Swaps in a minibinder against a CP4-like integrase

The target was the CP4-like integrase from Halomonas sp. BC04.

Target sequence: MPPPKKGGMNGGTTTCFPFGALMSHRQTNKLTATAVRNAKSRVRTFRLADGGGLYLEVTPSGGKYWRLKYRFHGKEKRLAIGVYGSKDGDVSLAQARDERDKANKLLAQGSDPSTVK

Starting binder: DDKEDKLFDKIFDMLFDIFTNNKFTESQADTIYKLMVELAKIYDIDISKLKRFYREIKKYLKNGDTDKAMIVLQQMYIYLIEKVAKAEEAEQ

The two are predicted to dock like this:
Amino acid sequence: MPPPKKGGMNGGTTTCFPFGALMSHRQTNKLTATAVRNAKSRVRTFRLADGGGLYLEVTPSGGKYWRLKYRFHGKEKRLAIGVYGSKDGDVSLAQARDERDKANKLLAQGSDPSTVK
Amino acid sequence: DDKEDKLFDKIFDMLFDIFTNNKFTESQADTIYKLMVELAKIYDIDISKLKRFYREIKKYLKNGDTDKAMIVLQQMYIYLIEKVAKAEEAEQ
Repeated sequence: MPPPKKGGMNGGTTTCFPFGALMSHRQTNKLTATAVRNAKSRVRTFRLADGGGLYLEVTPSGGKYWRLKYRFHGKEKRLAIGVYGSKDGDVSLAQARDERDKANKLLAQGSDPSTVK
Repeated sequence: DDKEDKLFDKIFDMLFDIFTNNKFTESQADTIYKLMVELAKIYDIDISKLKRFYREIKKYLKNGDTDKAMIVLQQMYIYLIEKVAKAEEAEQ
């Protein structure tokens, strides 16, 4: 006679145990594609953070640049990822997030992303 | 003006740290709200919507919904930036 304990005791309030890609969506990814696309320049440079060290820098001329701010051996460093856009050579939000995640894995391994690219 | 630039820098630096560390406390919410209100006053922006965002953030933080509080913080920040940009256009 199998005990019914597992279904009744564990099923009602099971918490998600995020591993891998699911964790990165809930702990990062604070920007929407719409927010990035619609960001308008102002008289001074401003920045929009996505999490995980990724941010978009918007210049007065209207340029939008992906950058990563991180710390390595106690020093604050910045990595230029690329220009936001949809043309060949431009970097989409999804591509910028991929580059952030690669850099953060290198940092977790003790490597400086600026020297590995 | 140095004051405006310093306020923008402080606000972004706090928001960046909150998002990078995935930690958002009520004390941080109170501090960043006060900075945003100070900036809004310089640009003569009505603070009613900032106050509504702040109340929503505090509600989520009290309930332990840190991820939702961070989403609202981003909405509040983007709203403020849009209003500042509009105020700057009106001066030109």

All structures and binding outcomes here were predicted by computation, and none was measured in an assay.

The first mutant, M36I/Y77E, was compared with the starting design as the reference. Binder Y77, in helix 4, had hydrogen-bonded to the backbone of target R47 and rested on L48, while binder M36 had no steady contact. With these swaps, predicted binding was far looser, and no reliable complex emerged. A carboxylate may have been a poor fit beside backbone and a leucine, though neither swap was tested alone.

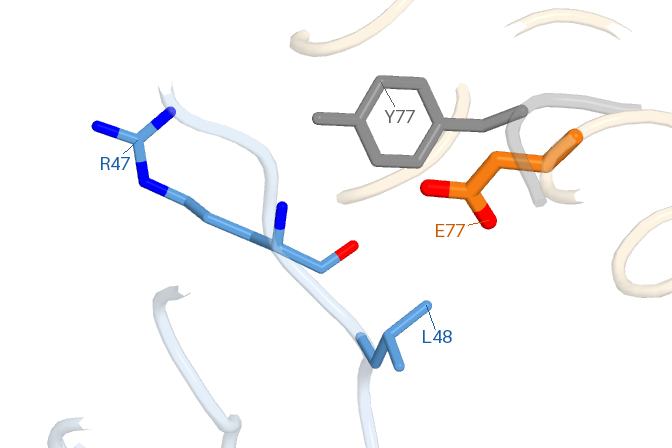
Y77E beside target R47 and L48, with the old side chain gray, the new one orange and target residues blue. The close-ups each come from a single predicted structure, whose polar contacts are dashed; the text goes by what most predictions agree on, which may be fewer bonds.

A85P/A87P changed the binder's C-terminal loop, where A85 had grazed target S41 and R42 and A87 had no lasting partner. Predicted affinity went up, and this mutant became the reference. P85 formed a backbone-to-backbone hydrogen bond with target V43, and P87 lay against target S41, R42 and P60. Proline restricts the backbone, so the pair may have held the tail in a shape that matched this target loop.

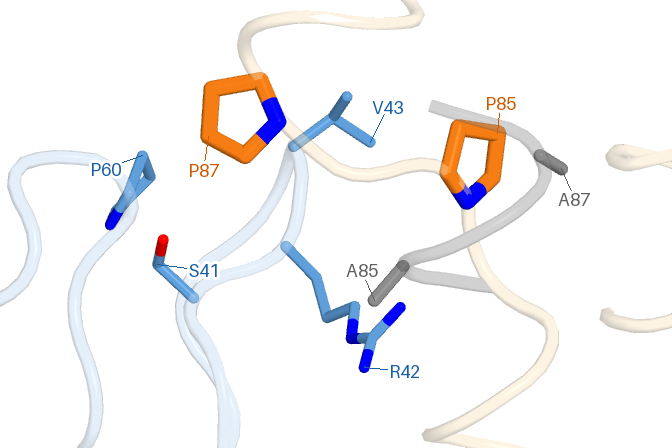
A85P/A87P with target S41, R42, V43 and P60.

F19I/Q74Y/P85D altered binder F19, which sat on target K30 and A49, along with Q74 and P85, which bonded to the target backbone at A49 and V43 respectively. Modelled binding afterward was much weaker. The new residues kept similar contacts, but the pose shifted, parting binder E4 from target R44 and binder F8 from target F46. The cost may have come from how the whole binder was seated.

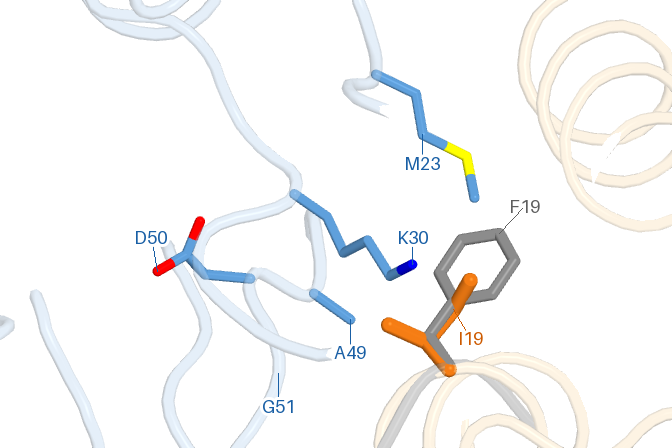
F19I among target M23, K30, A49, D50 and G51.

In D1Y/F16Y, binder D1 had formed a salt bridge with target R44, and binder F16 had pressed against target G53 and K69. The binder's predicted hold on the target was far weaker, with no dependable placement. A ring lying against glycine may have had little room for an added hydroxyl, although removing the salt bridge could also have mattered.

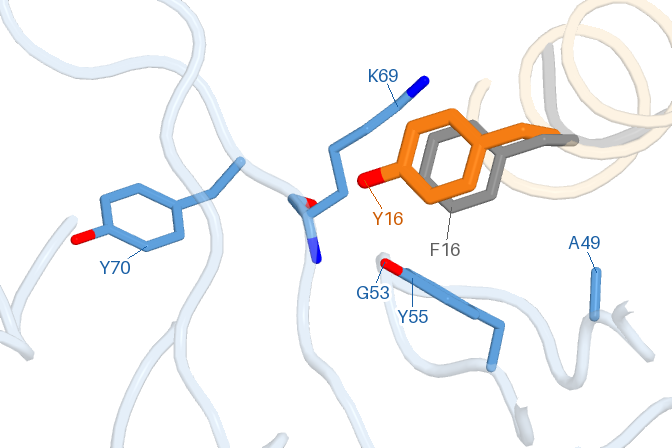
F16Y near target G53, Y55 and K69.

F12Y/D13E/F19H fell entirely in helix 1. F12 had nestled among target R47, L48, A49 and Y55, D13 had paired with target K69, and F19 had covered target K30 and A49. The swaps were predicted to make the binder far inferior to the reference, and its position became uncertain. Both rings became more polar, which probably suited their largely nonpolar contacts poorly, but no single swap could be blamed.

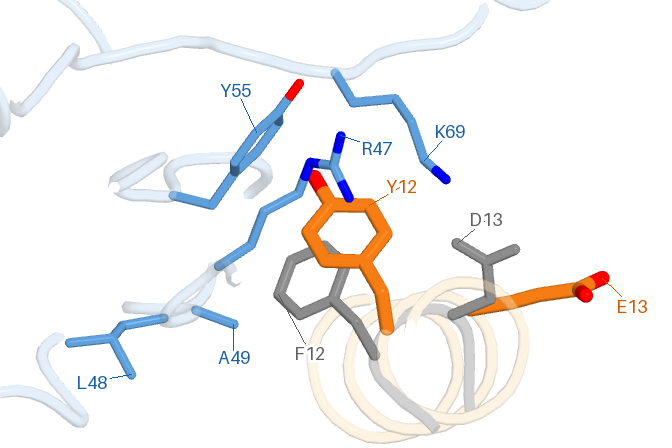
F12Y/D13E with target R47, L48, A49, Y55 and K69.

D5Q/F8L/Y77Q replaced binder D5, salt-bridged to target R44; F8, lying on target R44 and F46; and Y77, which met target R47 and L48. Computed binding went up, and these swaps joined the prolines in the reference. Q5 lay along target R44 and hydrogen-bonded to the T45 backbone, L8 stayed on target R44, and Q77 kept the bond to the backbone of target R47. Binder D2 also gained a salt bridge to R44. The added backbone bond plausibly helped, and neither aromatic ring appeared essential in this combination.

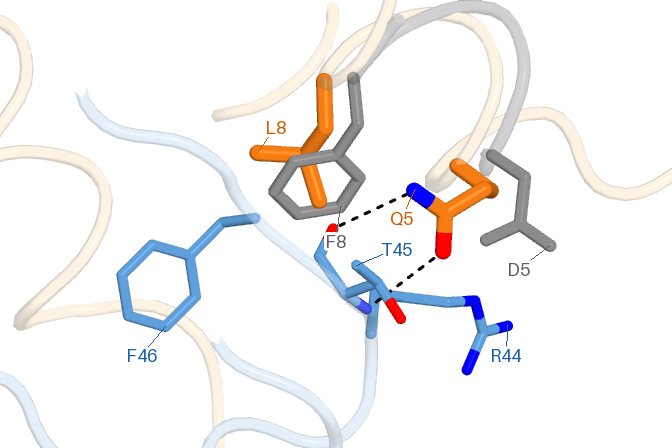
D5Q/F8L beside target R44, T45 and F46.

Before L8M/Q74S/K86S, binder L8 had touched target R44, and binder K86 target R42, while Q74 had reached target K30, L31 and the A49 backbone. With the swaps introduced, predicted binding held about steady, and the reference was kept. M8 reached target F46 as well as R44, whereas both serines only skimmed the target. Binder I78 and I81 picked up target L48 and R42 respectively, so gains may have offset losses.

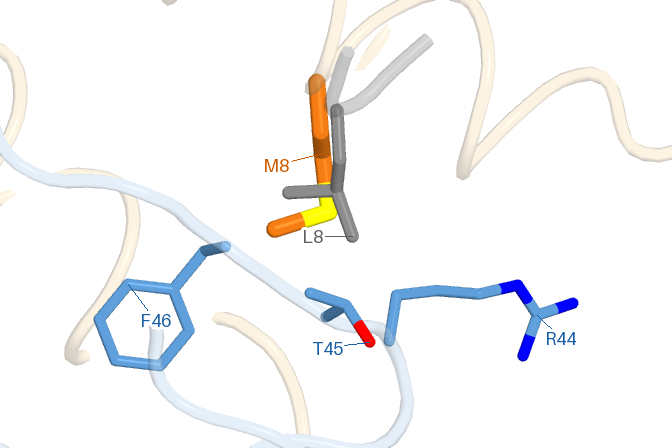
L8M beside target R44, T45 and F46.

E4H/F12N/M70R changed binder E4, an ionic partner of target R44; F12, seated among target R47, L48, A49 and Y55; and M70, which leaned on target K30. Predicted affinity went down. In a shifted pose, N12 bonded to the backbone of target T45 and touched F46, while H4 and R70 made little contact. New salt bridges elsewhere apparently could not compensate for the vacated ring site, or perhaps for placing arginine near a lysine.

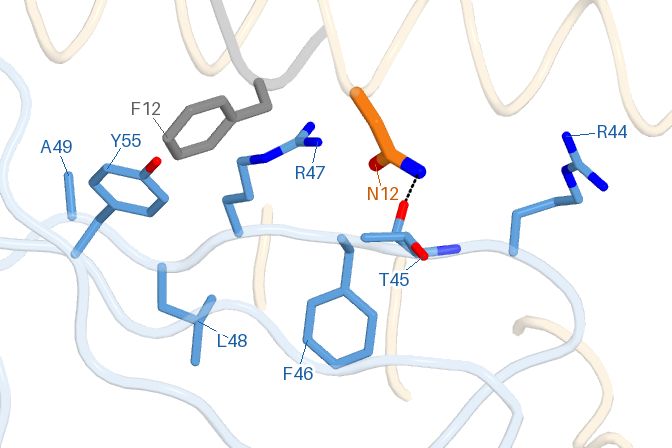
F12N with target R44 through A49 and Y55.

In F19S/M70L/I78E, binder F19 and M70 had both rested on target K30, with F19 also on A49, and binder I78 had brushed target A35 and L48. Binding was computed to be much weaker. S19 and L70 scarcely reached the target, E78 found no steady partner, and binder F12 lost target L48 and A49. Stripping nonpolar cover from around target K30 may have loosened the neighboring patch too.

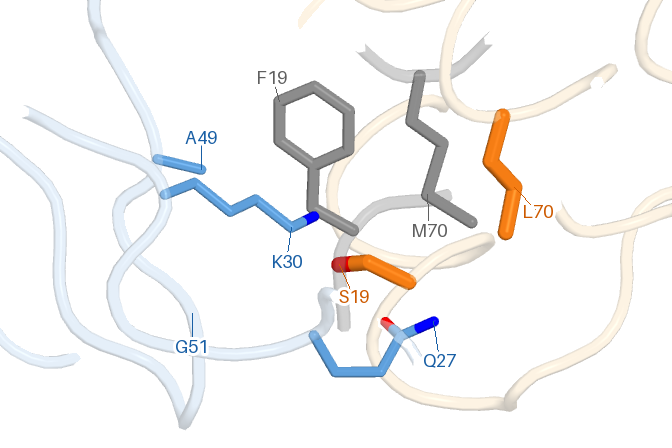
F19S/M70L near target Q27, K30, A49 and G51.

V84Y/P87F lay in the binder's tail, where V84 had met target R42 through packing and a backbone hydrogen bond, and P87 had touched target S41, R42 and P60. The modelled hold on the target was far weaker. Y84 spread over target R42, V43 and R44, F87 retained only target P60, and binder Y43 lost target V43. Bulky rings, or the loss of proline's stiffness, probably disturbed the tail's fit.

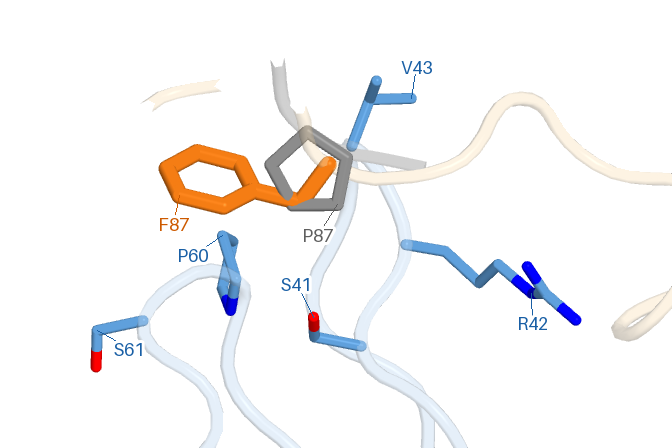
P87F with target S41, R42, V43, P60 and S61.

D2Q/K86Q neutralized binder D2, which had a salt bridge to target R44, and binder K86, which lay against target R42. The mutant was predicted to be roughly on par with the reference and was not carried forward. Q2 hydrogen-bonded to target R44, and Q86 still rested on target R42. Glutamine apparently supplied enough of each contact without the charge.

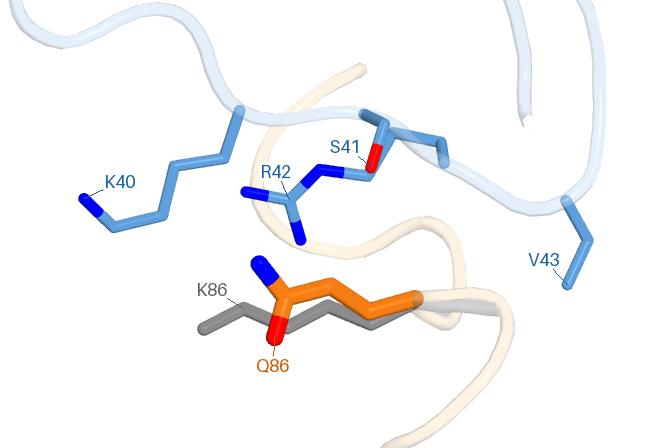
K86Q beside target K40, S41, R42 and V43.

D13Q/T20V involved binder D13 and T20, which had made only glancing contact with target K69 and G53 respectively. Predicted binding fell sharply, leaving no convincing bound arrangement. Such light contacts did not explain the result, although the loss of an acid near target K69 may have contributed.

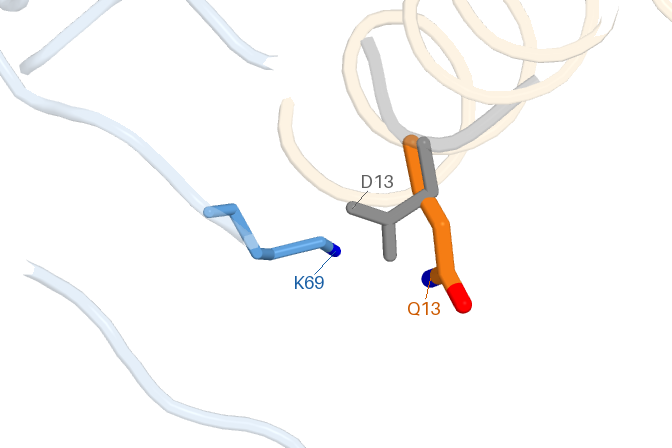
D13Q near target K69.

F12L/V84I exchanged binder F12, on the target patch of R47, L48, A49 and Y55, and binder V84, on target R42. Introducing the pair gave far looser predicted binding, and the binder could not be placed reliably. Leucine kept the hydrophobic character but may have lacked the broad, flat face this patch favored, though V84I could have shared the blame.

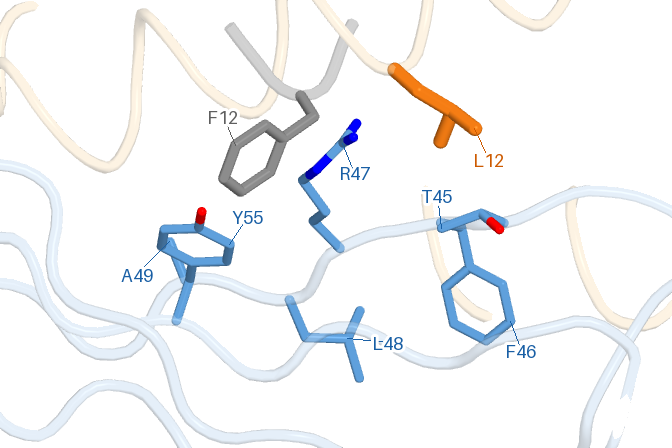
F12L with target T45 through A49 and Y55.

F12Y/I81V changed the ring on that same patch and shortened binder I81, which had abutted target F46. Predicted affinity dropped steeply, with no trustworthy complex. Both mutants containing F12Y had fared badly, suggesting that the site did not accommodate the hydroxyl, although each carried other swaps.

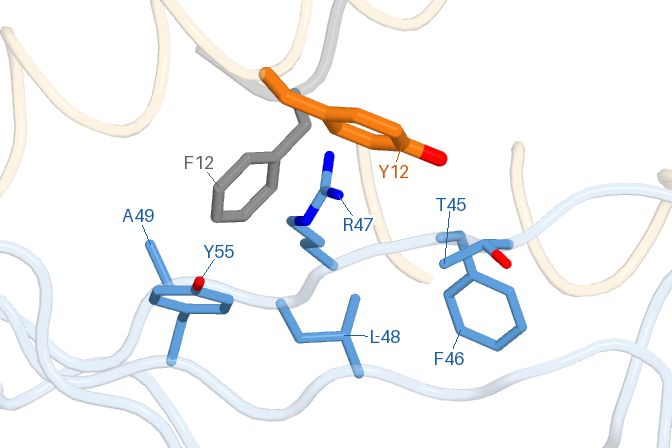
F12Y with target T45 through A49 and Y55.

In Y43K/I78L, binder Y43, in helix 2, had rested on target V43, and binder I78 had lightly touched target A35 and L48. Modelled binding was much weaker, and no clear binding mode remained. A charged lysine was probably a poor substitute for a ring against valine, though either swap might also have disturbed the binder's own helix packing.

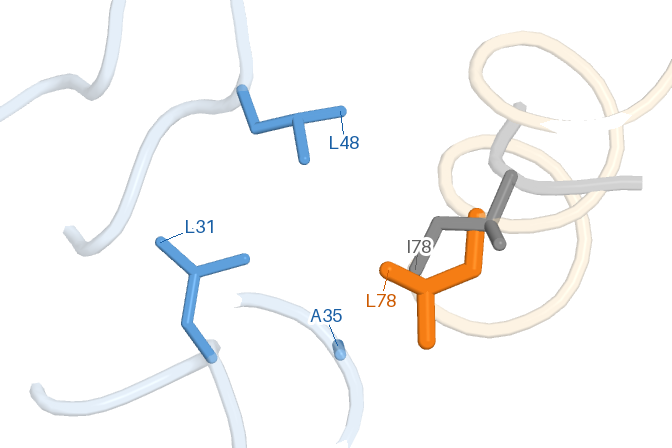
I78L near target L31, A35 and L48.

E4N/F12L replaced binder E4, salt-bridged to target R44, and binder F12, set against target R47, L48, A49 and Y55. The binder's predicted hold was far weaker, and there was no settled complex to inspect. A similar result with a different companion swap strengthened the inference that leucine could not stand in for F12.

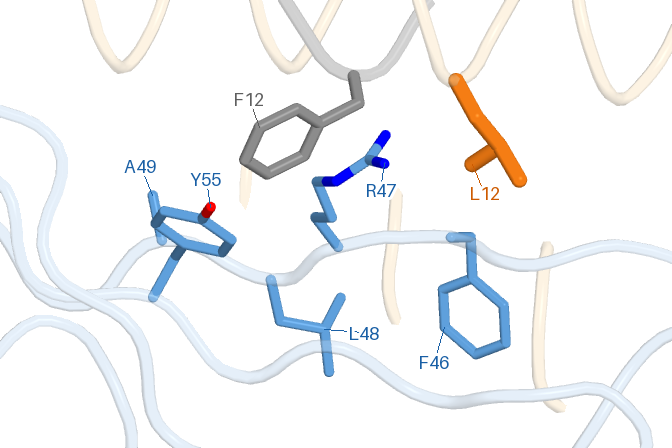
F12L with target F46 through A49 and Y55.

I81P/P85F changed binder I81, which lay on target F46 from helix 4, and binder P85, which touched target V43 and bonded to its backbone. The prediction placed this mutant far below the reference. P81 still met target F46, but F85 moved onto target R42 and F46 without the V43 bond, and binder F12 and Y43 lost contacts. Proline may have distorted the helix while its removal from the tail relaxed that loop.

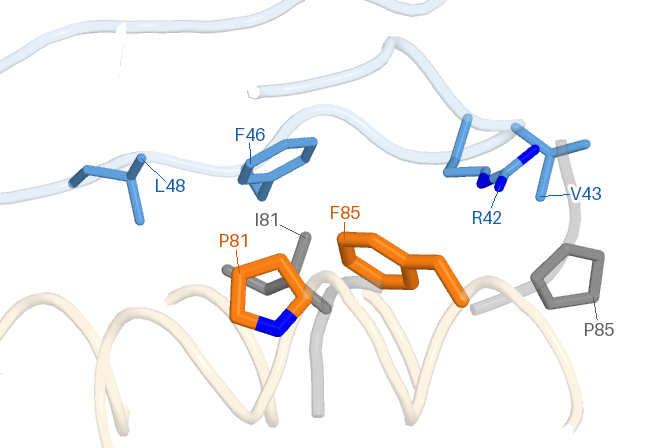
I81P/P85F with target R42, V43, F46 and L48.

The best design overall was D5Q/F8L/Y77Q/A85P/A87P, which had a confidently modelled interface and was predicted to bind far better than the start.

Final binder: DDKEQKLLDKIFDMLFDIFTNNKFTESQADTIYKLMVELAKIYDIDISKLKRFYREIKKYLKNGDTDKAMIVLQQMQIYLIEKVPKPEEAEQ

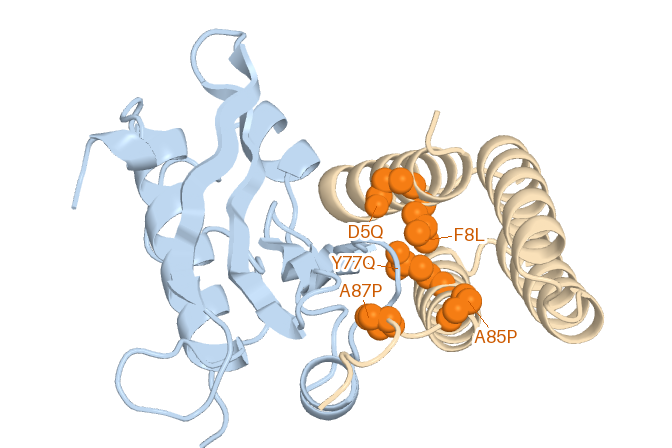
The whole final complex, with the target pale blue, the binder pale orange and side chains that differ from the start as orange spheres.

For this target, the predictions favored a row of phenylalanines on binder helix 1: F12 against target R47, L48, A49 and Y55, F16 against target G53, Y55 and K69, and F19 against target K30 and A49. Around them, binder glutamines 5, 74 and 77 bonded to the target backbone, though Q74 was replaceable in one combination. Binder I81 and Y43 supplied nonpolar cover for target F46 and V43, and a tail of V84, P85 and P87 fitted the target loop from S41 to V43. Acidic or amide side chains near the binder's N-terminus suited target R44, while binder position 8 accepted leucine or methionine and position 86 several polar residues.

Since every mutant combined swaps, the cautions remained inferences. The predictions favored keeping binder D13 and T20, and avoiding glutamate at 77 or 78, proline at 81, aromatic rings in the tail and, above all, even conservative replacements of F12, F16 or F19.